# Design review: a minibinder for the Taeniidae glycine cleavage system H protein

Target sequence: MVLLGIMSRLRWIRQVPSLVSPKTLSVIGTRPMSSLKYTKTHEWIRPEDGTYTIGLSKFATDSIGDVVYVDLPDPGTKLKRGESFGNAESSKATSELFAPISGTVEEINEAVRDKPSLLNKSPENDGWLLKMKPDSSTTSDDLMTGEEYREFLRRDER

Starting binder, 90 residues: MDEIIVKLLIFLRKKLKKYKKNGEYGESVSDDFDELIEIIEQIDLDKREKRVLKKAKELRKQGDYEPMTVVMIFFTKKLIKKLKKEIAKQ

Modelled complex:
């Protein structure tokens, strides 16, 4: 007995051959390296099914050093874009955290609050900080793409 | 004048920042932590502030005095700002 049931030819029915869009392959091969948008204060957002996940960029966490404490708001907190919502603290530096969008905090990452080093280890993935429900049309249009953010970092480096 | 603010400022400037700057995280930091806690317990802490204090006590219990000092510097600064805002409303 083998795992034949999950791999069965269910896909063959949908193959109207000449109409299969190459975009299907593009989507798979172009997994968004980052659908993240970035602020000038080094927060990122990622849209997810009517919410936005928010975190701190790798550049920022590298600059802060080993994070020992992350101060995050409680779920249900209402934030305005640009409002300080918390802090990331290390022996080297402190980073105040600012809301990239207006909305209501829906969830916080308890894993980061319990083990702040996760923010250093995986800042743009598992080390997310909070999820927000936006309260108006997003203002993410004025936020930087990953390419624009990398250029922003290069310009400030010099 | 709020004497609690003065006590927190003294601890911040003369104790906590000095320990961090010099890298001296021994038993004297733990003793100063106890005194600082007595001062802080005179302040009406909200839920978020109580969480910070709980974390600092956990770090002390684990002997992680450097991160404990970092947390307490952050917390002391936050409490000073809170108290100054309360005085300004008065």

The site on the H protein combined strand residues (Val68, Tyr69, Asp71, Phe85 to Asn87, Glu89, Thr94), loop residues (Leu72 to Asp74, Ser90, Ser91) and the helical Arg113 and Asp114. The starting binder met it mainly through helices 3 and 4.

All structures and outcomes here are a model's predictions, unverified by measurement. Each candidate was made from, and compared with, the incumbent, the best design up to that point. Substitutions always refer to the binder.

## 1. V70S and F74L

With V70S and F74L, predicted binding was looser than for the incumbent. On helix 4, Val70 had rested against the target's Val68 and Glu89 to Ser91, and Phe74 against its Tyr69, Asp71, Asn87 and Glu89. The candidate could not be placed reliably. Both substitutions removed nonpolar surface, but their effects could not be separated.

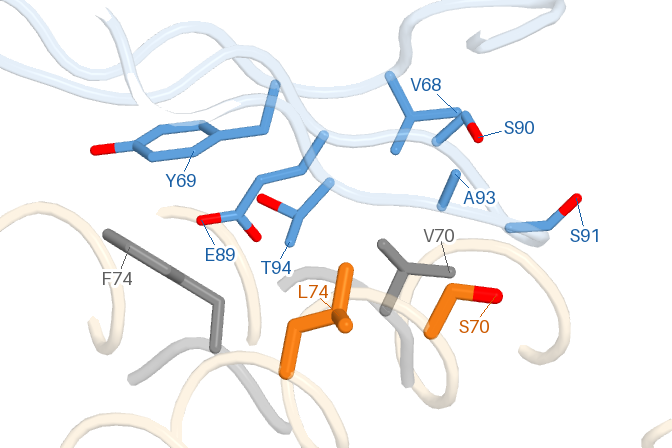
V70S and F74L near the target's Val68, Tyr69 and Glu89 to Ser91, with old side chains gray, new ones orange and target residues blue. Only one of the repeated predictions is pictured each time, with dashes for its possible hydrogen bonds; some don't hold up in repeat predictions, and the text doesn't count them.

## 2. R48V

By the model's reckoning, R48V made a weaker binder. Arg48, on helix 3, had formed a salt bridge with the target's Asp71, hydrogen-bonded to its Leu72 and Phe85 backbone, and leaned on Leu72 and Pro73. Valine offers neither charge nor side-chain hydrogen bonds, which likely explains why no dependable pose emerged.

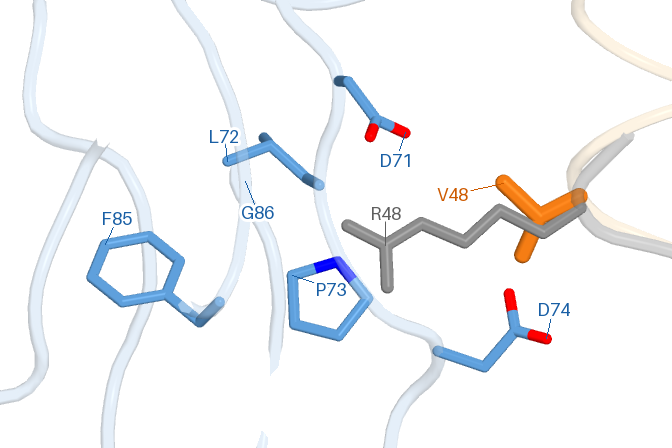
R48V, laid onto the earlier pose, beside the target's Asp71 to Asp74 and Phe85.

## 3. V70N

Carrying V70N, the binder was predicted to bind worse, and its position on the target became uncertain. Valine's fit between the target's Val68 and Glu89 to Ser91 apparently mattered in itself. A polar amide is costly to bury unless it finds hydrogen-bond partners.

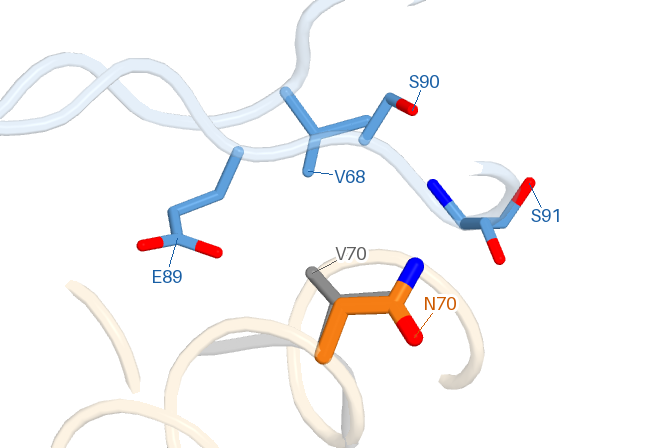
V70N, laid onto the earlier pose, with the target's Val68 and Glu89 to Ser91.

## 4. K20Y

K20Y seemed to hurt predicted binding. Lys20, on helix 1, had touched the target's Ser91 and hydrogen-bonded to its backbone. With tyrosine, the model settled on no clear arrangement, perhaps because the rigid ring fitted poorly beside this loop.

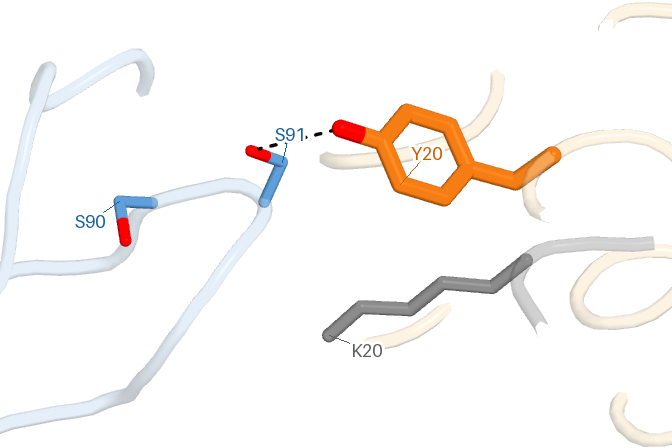
K20Y next to the target's Ser90 and Ser91.

## 5. R48Q, R51K and P67V

The R48Q, R51K and P67V candidate was predicted to bind less avidly, and it lacked a trustworthy pose. Arg51 had paired with the target's Asp74, and Pro67 had touched its Val68. Neutral glutamine could not reproduce Arg48's salt bridge to the target's Asp71, a plausible cause, though no substitution was isolated.

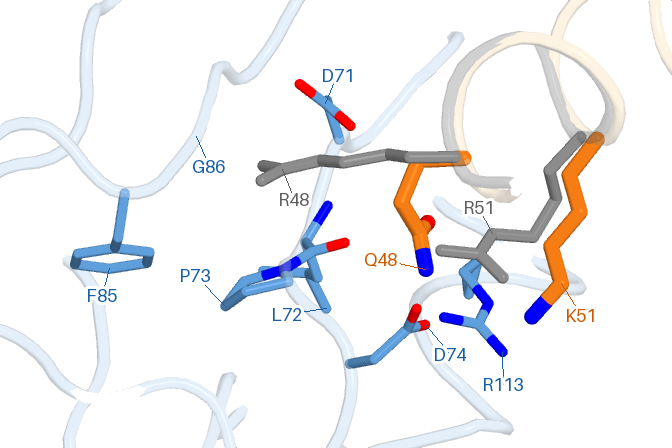
R48Q and R51K, laid onto the earlier pose, near the target's Asp71, Asp74, Phe85 and Arg113.

## 6. K77R

With K77R, computed binding came out far stronger, and the candidate became the incumbent. Neither lysine nor arginine at this helix 4 position held a lasting contact with the target. Elsewhere, the binder's Tyr19 gained a hydrogen bond to the target's Ser91 backbone, but the contacts did not account for so large a gain.

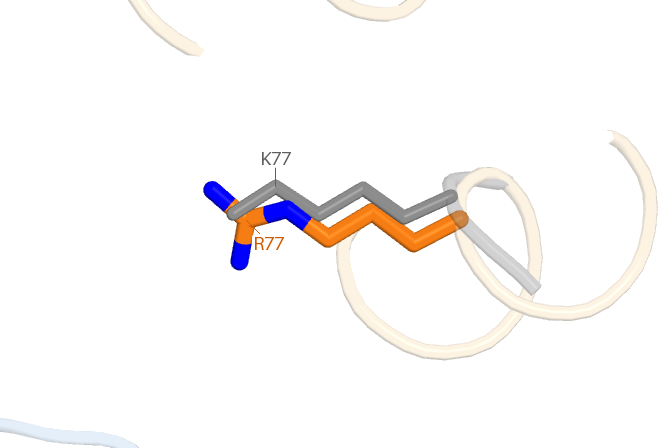
K77R, with no target residue close enough to draw.

## 7. R13H, K20L and P67K

R13H, K20L and P67K together tightened modelled binding, and all were kept. Position 13 stayed off the target. Lys20 had no stable contact in the incumbent, whereas Leu20 lay against the target's Ser91, and Lys67 touched its Val68 as proline had.

The binder's Arg77 now formed a salt bridge with the target's Glu89 and a hydrogen bond to its Thr94, while the binder's Tyr19 and Glu66 let go of Ser91. That exchange may have helped, but no single substitution could be credited.

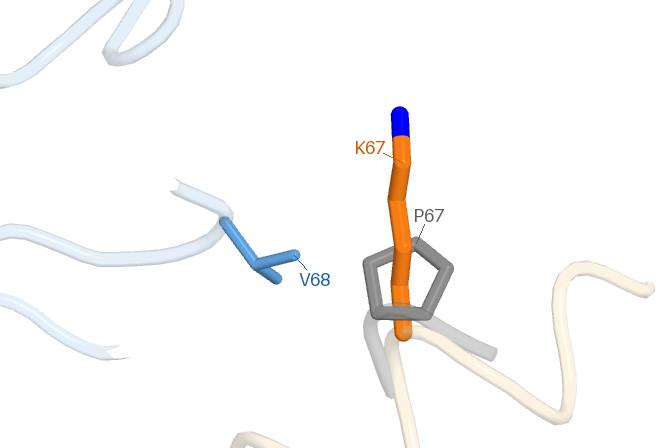
P67K beside the target's Val68.

## 8. D2Y

By the model's reckoning, the D2Y candidate was about as good as the incumbent, which stayed. Position 2, on helix 1, did not engage the target with either side chain. An added contact between the binder's Arg48 and the target's Leu72 brought no evident benefit.

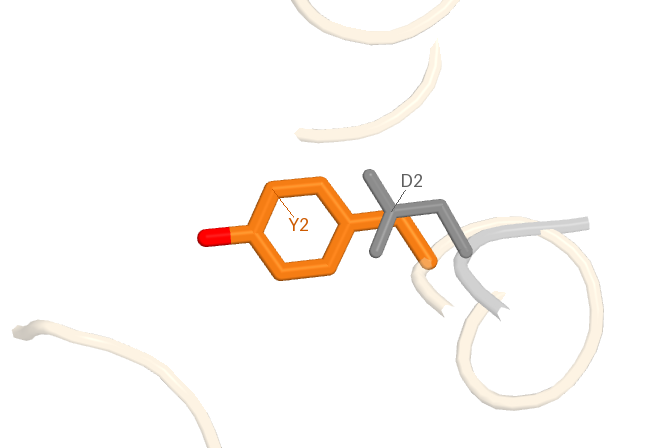
D2Y, with no target residue within drawing range.

## 9. K47L and E66I

Carrying K47L and E66I, the binder was expected to bind worse. Lys47, on helix 3, had rested against the target's Asp74, which leucine only grazed. Position 66 just brushed the target's Ser91 before and after. Losing a positive charge near aspartate, or exposing nonpolar side chains, may have been the cost.

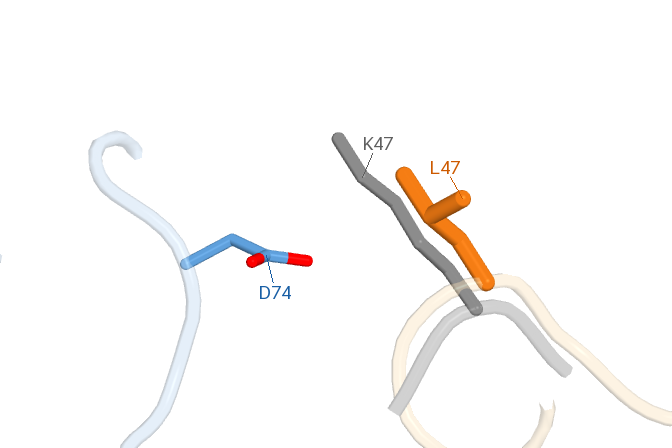
K47L near the target's Asp74.

## 10. L59F

L59F appeared to help binding in the model and was carried forward. Leu59, on helix 3, had made no persistent contact, but phenylalanine reached the target's Val68. The larger ring probably extended the nonpolar interface over that valine.

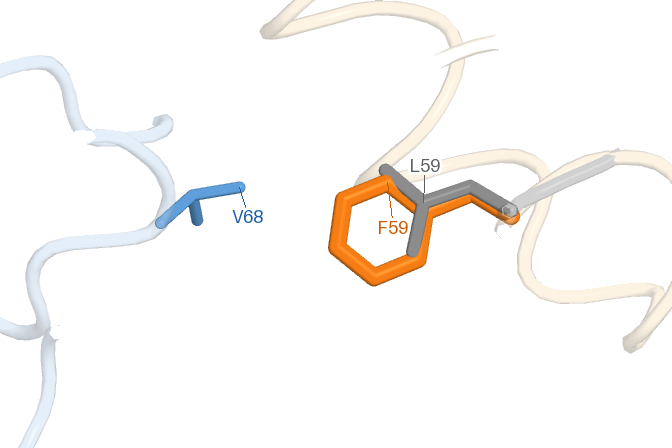
L59F with the target's Val68.

## 11. M68F

The M68F candidate was predicted to bind less avidly than the incumbent. Neither residue at this helix 4 position engaged the target, so the contacts offered no explanation. The ring may have disturbed the binder's own packing.

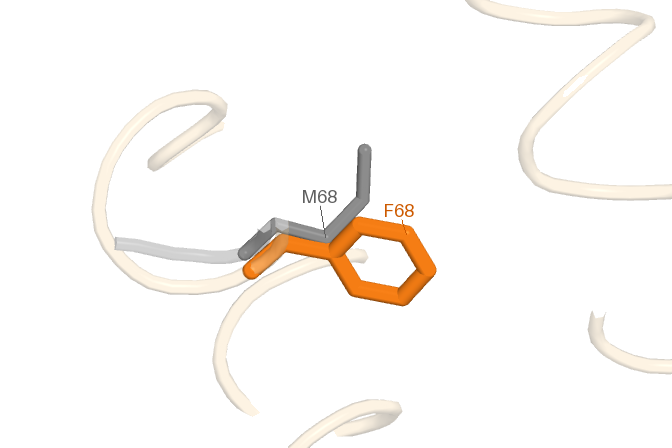
M68F, with no target residue near enough to show.

## 12. K89N

With K89N, predicted binding came out about equal, and the incumbent was retained. The position lay at the end of helix 4, and neither lysine nor asparagine had a target partner.

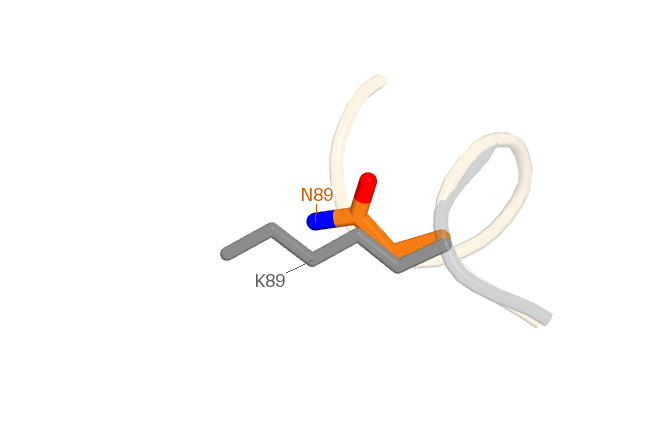
K89N, with no target residue close enough to appear.

## 13. R48K, K55R and F59Y

R48K, K55R and F59Y together left computed binding far looser. Lys48 kept the bonds to the target's Asp71 and Leu72 but lost Phe85 and Pro73. Arg55 and Tyr59 kept their contacts with the target's Tyr69 and Val68, adding hydrogen bonds to its backbone at Arg113 and Val68, respectively. The binder's Arg51 and Lys78 lost salt bridges to the target's Asp74 and Asp71.

Arginine's branched tip can bridge more acceptors than lysine's amine, making R48K a reasonable but unproven suspect.

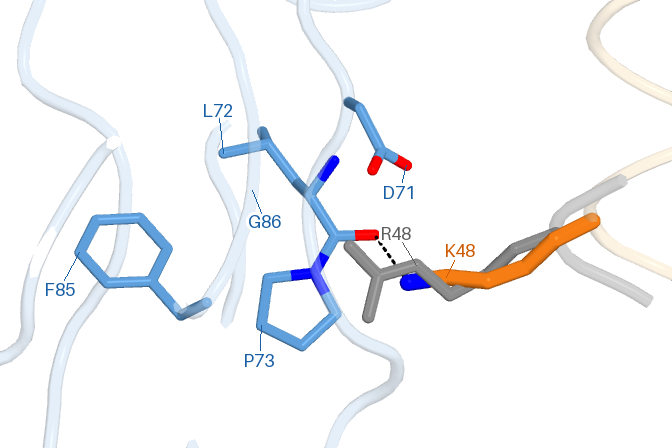
R48K among the target's Asp71, Leu72, Pro73 and Phe85.

## 14. I10E and V52A

By the model's reckoning, I10E with V52A made a stronger binder, and both were adopted. Position 10 remained out of contact. Ala52, on helix 3, kept valine's contact with the target's Tyr69 and added a hydrogen bond to it through the binder's backbone. The smaller side chain may have let the tyrosine approach, although I10E could also have contributed. The salt bridge from the binder's Lys78 to the target's Asp71 disappeared here too, so it seemed dispensable.

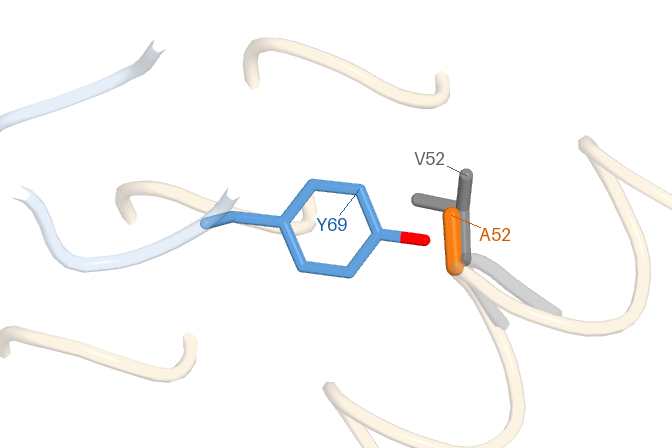
V52A beside the target's Tyr69.

## 15. A52Q

Carrying A52Q, the binder was predicted to bind worse. Glutamine preserved the interactions with the target's Tyr69 and hydrogen-bonded to its Glu89. The binder's Lys47 and Lys55 also gained a salt bridge to the target's Asp74 and a hydrogen bond to its Asp114 backbone, respectively.

However, the binder's Arg48 lost its nonpolar contact with the target's Leu72, and Glu66, which had regained Ser91 in the incumbent, released it. The longer side chain may have nudged the helices out of place.

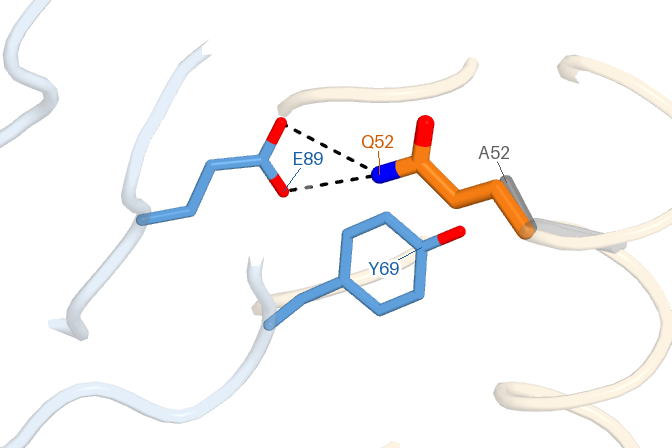
A52Q with the target's Tyr69 and Glu89.

## 16. V70R

V70R appeared to hurt modelled binding severely. Arginine formed a salt bridge with the target's Glu89 and a hydrogen bond to its Ser90 backbone, but position 70 lost touch with Ser91, as did the binder's Leu20 and Glu66. Together with V70N, this suggested that the spot suited a compact nonpolar side chain, even with an acid nearby.

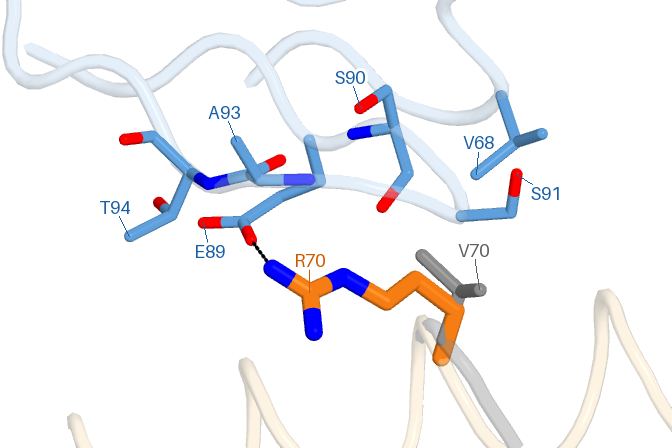
V70R against the target's Val68 and Glu89 to Ser91.

## 17. R51I

The R51I candidate was expected to bind about as well as the incumbent and was not adopted. Isoleucine still touched the target's Arg113 but gave up the salt bridge to its Asp74. It also removed a positive charge from beside Arg113, so the lost attraction and relieved repulsion may have cancelled.

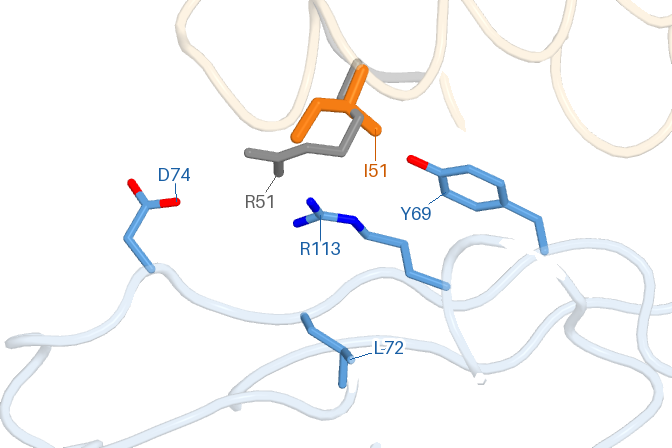
R51I near the target's Asp74 and Arg113.

## The resulting design

Candidate 14 was the best overall, carrying I10E, R13H, K20L, V52A, L59F, P67K and K77R. It was predicted to bind far better than the start, with a confidently modelled interface.

Final sequence: MDEIIVKLLEFLHKKLKKYLKNGEYGESVSDDFDELIEIIEQIDLDKREKRALKKAKEFRKQGDYEKMTVVMIFFTRKLIKKLKKEIAKQ

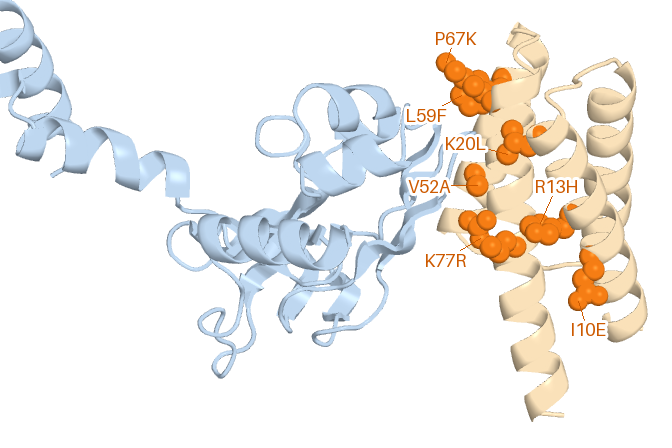
The final complex, with the target pale blue, the binder pale orange and side chains that differ from the start as orange spheres.

## What this target wants

The predictions favored a nonpolar center with arginines at its edges. The target's Val68, Tyr69 and Glu89 to Ser91 were covered by the binder's compact Val70 and aromatic Phe59, alongside Val71 and Phe74, whose individual contributions went untested. Small alanine at binder position 52 suited Tyr69, and the best design placed Leu20 and Glu66 against Ser91.

Arginine was favored at binder position 48, where it joined the target's Asp71 to nearby backbone; every candidate that replaced it fared worse. It was also preferred over lysine at 77, where it eventually reached the target's Glu89 and Thr94. Position 51 accepted arginine or isoleucine.

The predictions argued against polar or long side chains at binder position 70, glutamine at 52, tyrosine at 20 and phenylalanine at 68. New hydrogen bonds and salt bridges did not pay off when they came with a poorer fit around the target's Ser91 or Leu72.